Substitutions in a minibinder against a CHAP domain

The target is a CHAP domain-containing protein from Actinomycetes.

Target sequence: MTGPGGCVPAAASPAPRGSAAAISSALSLVGTRSGWSRLCDRLACRAYGYANSGYPDALAHWSAMGRAGLAHPGDRCPPPGAFAFWDTGPGQPGHVALVISRAGCNPHRITVVSNDVLDAATGAQGGVYHVTLARLEAGFVSAASYLGWSEPVCAGLALPSARTRN

Starting binder: MSFIEELIEGARLLFKDNPEGEKIIIKVLREYAKKEKYPKPTENEINSFDNMIQVDGNEIYFAGEKVTEKELLEKMEKFFEEIEKKRQ

A model of the two together, with the target as the first chain:
């Protein structure tokens, strides 16, 4: 992608669903026990009706949001429907989760849908969970740091089903 | 099951609701498999590549840009070449 000057990344497009429908879609996956291992960016984007995210990982997605002016770096109070991002250490793909609810800006008052986070406790491989932001952050390896949140925009095309059914 | 057969089976699972996309992706994987030597990717590396691909009917998109089958193969080769360099 080229630098600024009126060009947008060719891949970015408006979400096929609004945030309420995306939250509902994500919540419908909670309790899944397999299939989402290490696919955090796909999960977040799939909730909004994209086939795939269009980015190699969450860090690339975050960088693209920053370049597009869609990122809110450092803001610890992400709204429902937003994508929250973490740097998970050198050489790692990062993490993204879909914000579900917010009853305050305290991470115990914000909930997200995320893959993998409770797999060790549940015995699943690629499960989907609805947890507080605090619980998600407690599960990261020590090098993780919160990056901020972005508008829920991905580089993928809409799934055929999302255009007509979800 | 060989490494390339694992990739093909993964593509079938990922594209089970998109038979045109499945056909195209398997075709590209078989062309890549003709190489005598290629890196064996980790699960994260496979997922990173797969996450950039969309197929809508006969059209292939990589990172949101329309590509031909040949261009997708070139993207795959470059992606795995970069993985191999990182491991050196």
């Amino acid at each position: 992608m080229t630098g600024p000057g009126g060009c947008v990344p060719a891949a970015a497009s408006p979400a096929p669903r609004g945030s309420a429908a995306a939250i509902s879609s994500a919540l419908s996956l909670v309790g899944t026990r397999s299939g989402w291992s290490r696919l955090c960016d796909r999960l977040a984007c799939r909730a909004y009706g994209y086939a795939n995210s269009g980015y190699p990982d969450a860090l690339a997605h975050w960088s693209a949001m920053g370049r597009a002016g869609l990122a809110h770096p450092g803001d610890r109070c992400p709204p429902p429907g937003a994508f929250a991002f973490w740097d998970t250490g050198p050489g790692q793909p990062g993490h993204v989760a879909l914000v579900i609810s917010r009853a305050g800006c305290n991470p115990h008052r914000i909930t997200v849908v995320s893959n993998d986070v409770l797999d060790a406790a549940t015995g699943a491989q690629g499960g989907v969970y609805h947890v507080t932001l605090a619980r998600l952050e407690a599960g990261f390896v020590s090098a993780a740091s919160y990056l901020g949140w972005s508008e829920p925009v991905c580089a993928g095309l809409a799934l055929p089903s999302a255009r007509t059914r979800n | 099951m060989s490494f390339i057969e694992e990739l093909i089976e993964g593509a079938r699972l990922l594209f089970k609701d998109n038979p045109e996309g499945e056909k195209i992706i398997i075709k590209v994987l078989r062309e890549y498999a003709k190489k005598e030597k290629y890196p064996k990717p980790t699960e994260n590396e496979i997922n990173s590549f797969d996450n950039m691909i969309q197929v809508d009917g006969n059209e292939i998109y990589f990172a949101g840009e329309k590509v031909t089958e040949k261009e997708l193969l070139e993207k795959m080769e470059k992606f795995f070449e970069e993985i191999e360099k990182k491991r050196q």

All structures and binding effects here come from computer prediction, not laboratory measurement.

Q: Binder Gln54 packs on target Asn52 and Gly156, Asp56 forms a salt bridge with target Arg163, and Tyr61 rests on target Leu157. With glutamine 54 to arginine, aspartate 56 to threonine and tyrosine 61 to methionine, does the mutant hold on as well?

A: No, it is predicted to hold less well, and has no reliable pose. Losing an acid and adding a base near target Arg163 may hurt, but the substitutions cannot be judged separately.

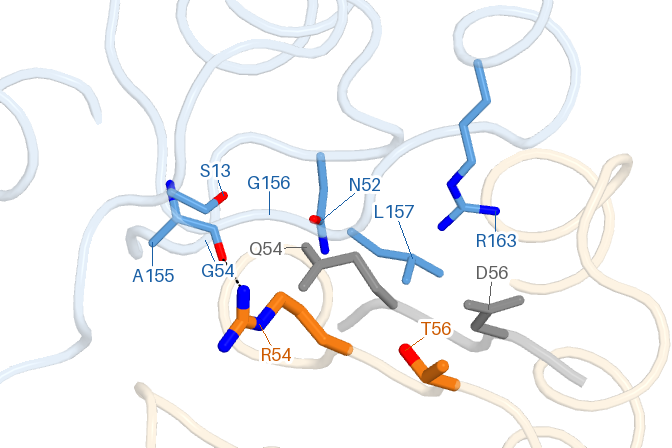
Glutamine 54 to arginine and aspartate 56 to threonine near target Asn52 and Arg163, with old side chains gray, new ones orange and target residues blue. Each close-up shows one of several predicted models, with close polar atoms joined by dashes; the text counts only contacts that most of the models share.

Q: Asn47, in the binder's third helix, lies against target Leu39. Is the asparagine 47 to serine mutant worse at binding than the incumbent?

A: Yes, it is predicted to be worse, with no convincing placement. Serine may be too short to fill the space beside Leu39.

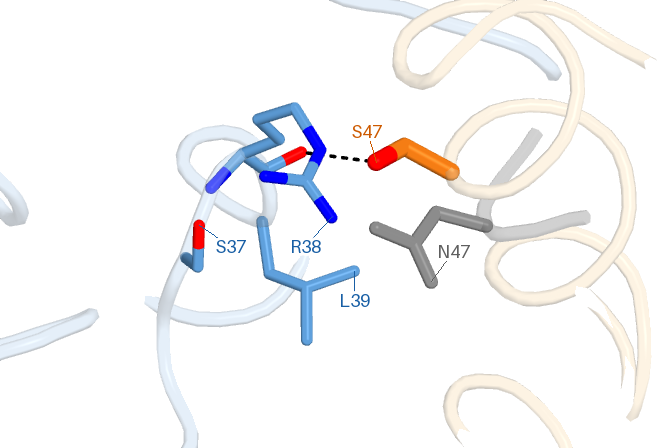
Asparagine 47 to serine beside target Arg38 and Leu39.

Q: Binder Ala63, in a loop, grazes target Gly54 and Ala155, while Leu73 in the fourth helix makes no lasting contact. Do alanine 63 to glycine and leucine 73 to glutamate damage binding?

A: They don't; predicted binding improves, and both are carried forward. Neither position changes its contacts. Binder Gln54 gains a hydrogen bond to the backbone of target Leu157, while Asn51 loses one to that of target Ser53. The benefit may be indirect.

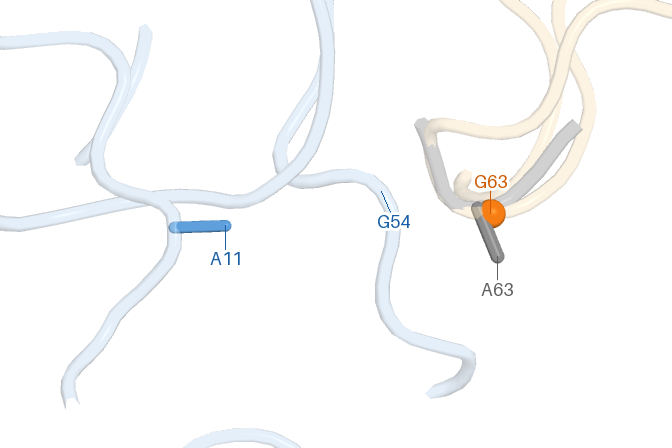
Alanine 63 to glycine near target Ala11 and Gly54.

Q: Binder Asp17, in a loop, brushes target Arg46, and the backbone of Ile53 in the first strand hydrogen-bonds to target Asn52. Would aspartate 17 to tyrosine with isoleucine 53 to serine count as affinity maturation?

A: No, predicted affinity erodes, and the pose is uncertain. Tyrosine removes a negative charge near an arginine, and serine may support the strand less well; either could be responsible.

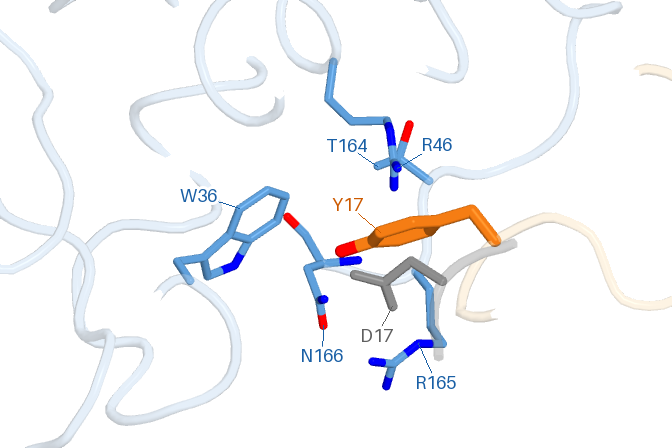
Aspartate 17 to tyrosine near target Trp36 and Arg46, overlaid on the earlier design's pose.

Q: Binder Asn47 still packs on target Leu39. What does asparagine 47 to histidine do to affinity?

A: It lowers predicted affinity sharply, leaving no dependable pose. Since the smaller serine also loses, the site seems to need asparagine's particular size and polar shape.

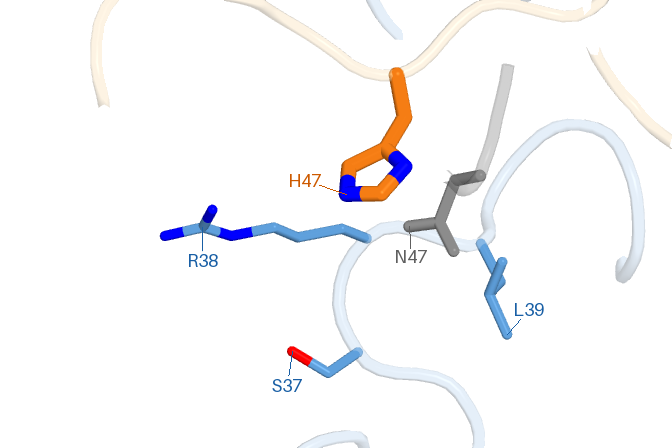
Asparagine 47 to histidine beside target Arg38 and Leu39, overlaid on the earlier design's pose.

Q: Lys40 sits in a binder loop, without steady target contact. How does lysine 40 to tyrosine change binding?

A: It greatly boosts predicted binding and joins the incumbent. Tyrosine makes no steady contact either, yet binder Phe15 now packs on target Ala51, Glu22 forms a salt bridge with target Arg42, and Asn47 hydrogen-bonds to the backbone of target Arg38. Perhaps tyrosine steadies the loop, or shedding a positive charge suits this arginine-rich surface.

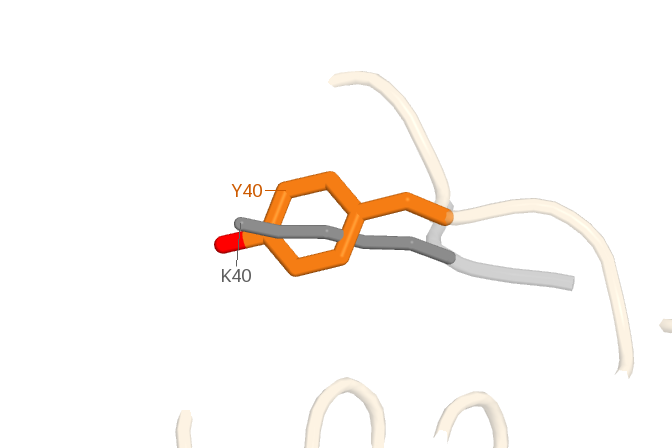
Lysine 40 to tyrosine, with no target residue close enough to draw.

Q: Binder Lys16 has no stable contact. Asn44 hydrogen-bonds to target Arg38 and touches Pro93, while Gln54 packs on target Asn52, Gly156 and Leu157, bonding to the Leu157 backbone. With lysine 16 to glutamate, asparagine 44 to glutamate and glutamine 54 to glutamate, does the mutant hold on as well?

A: Yes, and even better in the prediction, so it becomes the incumbent. Glu16 stays clear of the target, but Glu44 packs and forms a salt bridge with target Arg38. Glu54 adds packing on target Ala51 and a hydrogen bond to the Asn52 backbone, and binder Met52 packs on target Gly54. Added negative charge plausibly helps, though no single substitution can claim the gain.

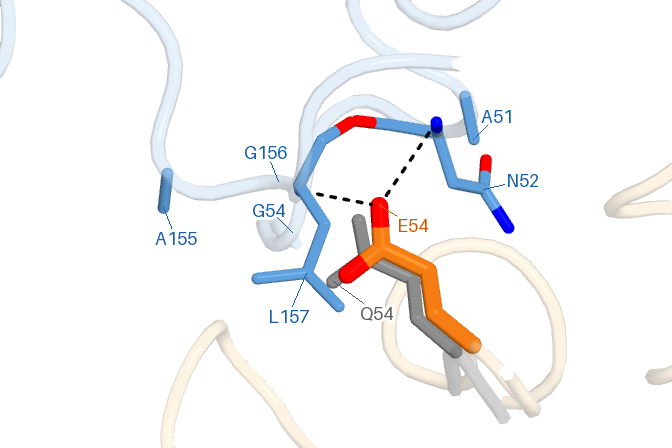
Glutamine 54 to glutamate among target Ala51, Asn52, Gly156 and Leu157.

Q: Binder Asn47 contacts target Arg38 and Leu39, Asp50 pairs with target Arg42 and bonds through its backbone to Asn52, and Glu54 bonds to the target backbone at Asn52 and Leu157. Is a mutant with asparagine 47 to tyrosine, aspartate 50 to tyrosine and glutamate 54 to tyrosine worse at binding?

A: Yes, far worse by prediction, with no credible pose. Bulky rings probably crowd these polar sites, and both acids are gone.

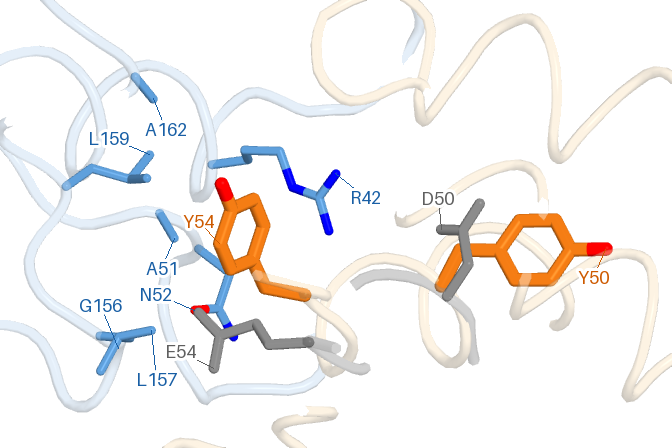
Glutamate 54 to tyrosine and aspartate 50 to tyrosine near target Arg42, Asn52 and Leu157.

Q: Binder Glu54 spans target Ala51, Asn52, Gly156 and Leu157. Does glutamate 54 to serine damage binding?

A: It does; predicted binding suffers badly. Serine keeps only the packing on Leu157. Binder Met52 loses target Gly54, although Phe15 gains target Ala158. The lost charge and hydrogen bonds are likely causes.

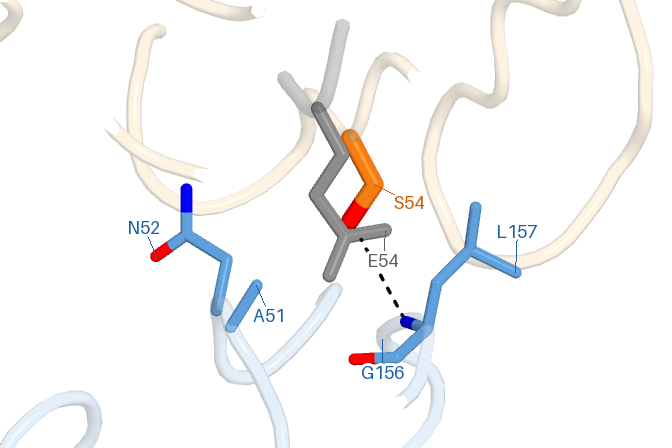
Glutamate 54 to serine near target Asn52 and Leu157.

Q: Binder Asn51 hydrogen-bonds with target Arg42, Asn52, Gly54 and Pro56, and Gly64, in a loop, skims target Ala155. Would asparagine 51 to threonine with glycine 64 to glutamate mature affinity?

A: No, predicted affinity erodes severely, and no pose is trustworthy. Threonine may disrupt the hydrogen-bond network, or the loop may need glycine's flexibility.

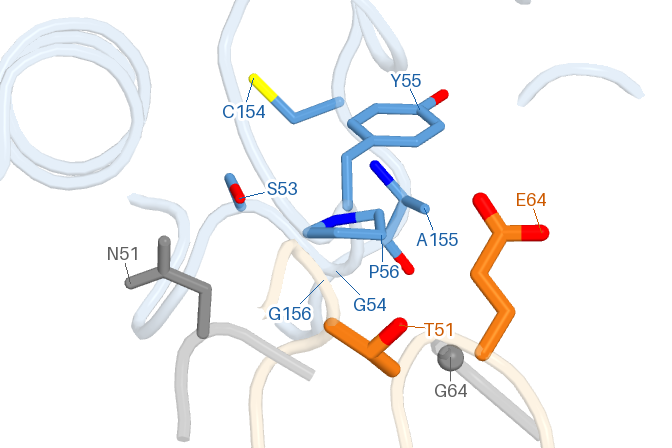
Asparagine 51 to threonine and glycine 64 to glutamate near target Gly54, Pro56 and Ala155, overlaid on the earlier design's pose.

Q: Phe15, in the binder's first helix, packs on target Ala51, Leu157 and Pro160, while Asp50 contacts target Arg42 and Asn52. What do phenylalanine 15 to tryptophan and aspartate 50 to leucine do to affinity?

A: They lower predicted affinity steeply, and the placement becomes unreliable. Tryptophan may overfill the hydrophobic patch, and leucine cannot form the salt bridge to Arg42.

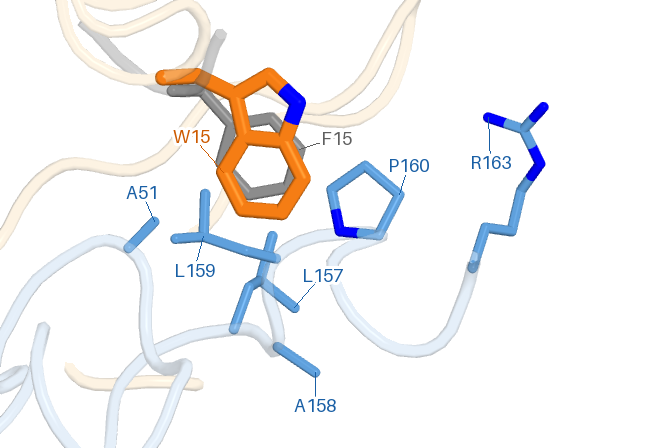
Phenylalanine 15 to tryptophan near target Ala51, Leu157 and Pro160.

Q: Binder Glu54 links the target backbone at Asn52 and Leu157. How does glutamate 54 to asparagine change binding?

A: It erodes predicted binding heavily. Asparagine keeps the Asn52 bond and most of the packing, but loses the Leu157 bond and Ala51 contact. Binder Leu14 loses target Arg42 and Arg46, and Met52 loses target Gly54, while Phe15 gains target Ala158. As with serine, the missing charge or Leu157 bond may matter more than packing.

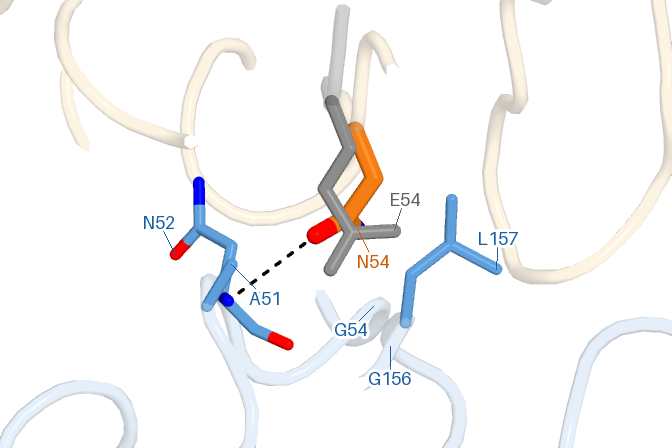
Glutamate 54 to asparagine near target Asn52, Gly156 and Leu157.

Q: Binder Asn47 meets target Arg38 and Leu39, Glu54 bonds to target Asn52 and Leu157, and Asp56 pairs with target Arg163. With asparagine 47 to glutamine, glutamate 54 to arginine and aspartate 56 to tyrosine, does the mutant hold on as well?

A: No, its predicted hold is much weaker, without a settled pose. Charge reversal, a lost salt bridge and a longer amide at position 47 could all contribute.

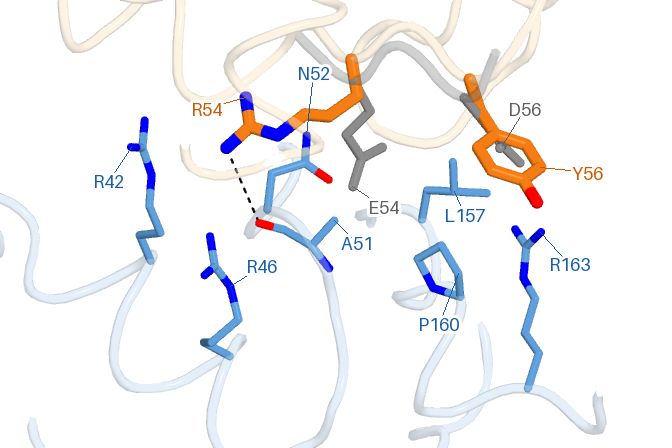
Glutamate 54 to arginine and aspartate 56 to tyrosine near target Asn52, Leu157 and Arg163.

Q: Binder Phe15 covers target Ala51, Leu157 and Pro160, Glu44 engages target Arg38 and Pro93, and Asn51 bonds with target Arg42 and the Asn52 to Pro56 loop. Is a mutant with phenylalanine 15 to asparagine, glutamate 44 to isoleucine and asparagine 51 to phenylalanine worse at binding?

A: Yes, it is predicted to be far worse and cannot be placed with confidence. The chemistry looks inverted, with a polar group on a hydrophobic patch and hydrophobic groups at polar sites.

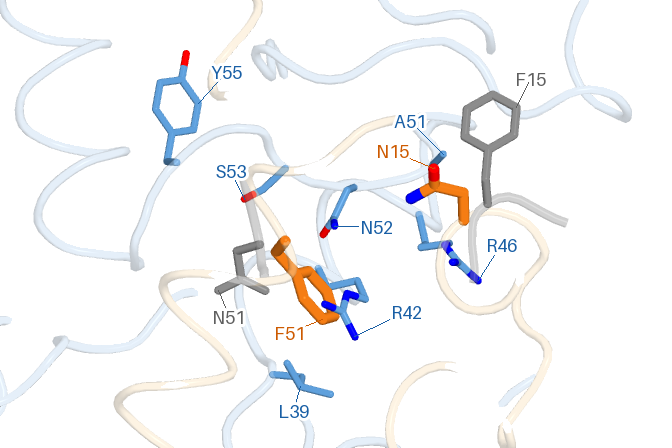
Asparagine 51 to phenylalanine and phenylalanine 15 to asparagine near target Arg42, Ala51 and Tyr55, overlaid on the earlier design's pose.

Q: Binder Glu54 packs from target Ala51 across to Leu157, bonding to the Asn52 and Leu157 backbones. Does glutamate 54 to aspartate damage binding?

A: It doesn't; predicted binding is about level, and the incumbent stays. Aspartate retains only the packing and hydrogen bond with Leu157. Binder Glu43 loses its salt bridge to target Arg38 and Met52 loses target Gly54, while Phe15 gains target Ala158. Since similarly sized asparagine fares much worse, the charge or the Leu157 bond seems more important than length.

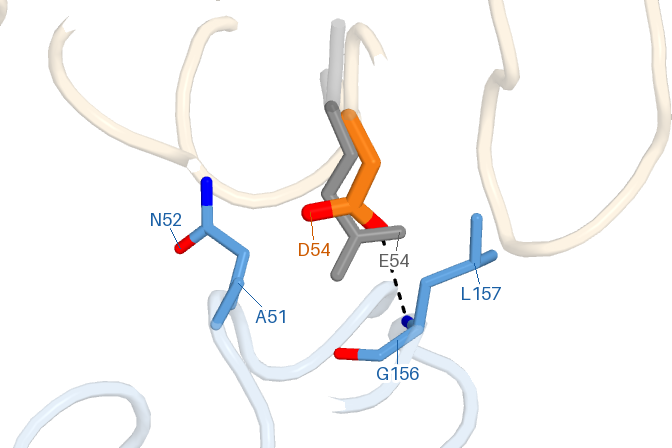
Glutamate 54 to aspartate near target Asn52 and Leu157.

The best design carries alanine 63 to glycine, leucine 73 to glutamate, lysine 40 to tyrosine, lysine 16 to glutamate, asparagine 44 to glutamate and glutamine 54 to glutamate. It is predicted to bind far better than the start, with a confidently modelled interface.

Final binder: MSFIEELIEGARLLFEDNPEGEKIIIKVLREYAKKEKYPYPTEEEINSFDNMIEVDGNEIYFGGEKVTEKELEEKMEKFFEEIEKKRQ

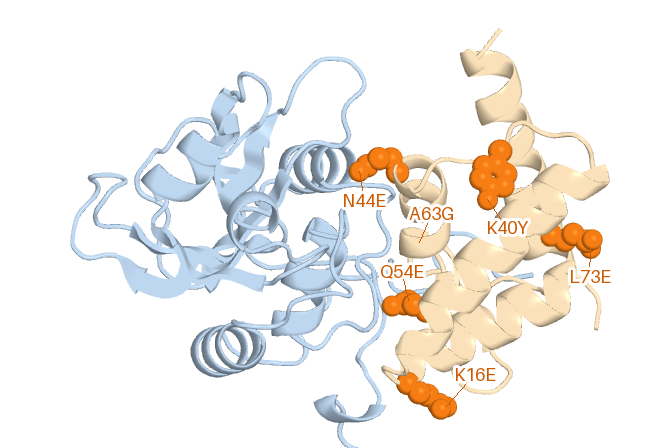
The final complex, with the target pale blue, the binder pale orange and side chains that differ from the start as orange spheres.

The predictions favor acids facing this target's arginines: binder Glu43 and Glu44 at Arg38, Glu22 and Asp50 at Arg42, Asp17 at Arg46, and Asp56 at Arg163. Binder position 54 does best with an acid that bonds to the target's Leu157 backbone. Asparagine suits binder positions 47 and 51, though only 47 is tested alone.

Hydrophobic packing comes from binder Phe15 on target Ala51, Leu157 and Pro160, Met52 on target Gly54 to Pro56, and Tyr61 on target Leu157. Away from the interface, tyrosine is strongly favored over lysine at binder position 40. The predictions argue against resizing Asn47 or putting a short neutral residue at 54 and, less certainly because those substitutions come in groups, against removing interface acids or crowding polar sites with rings.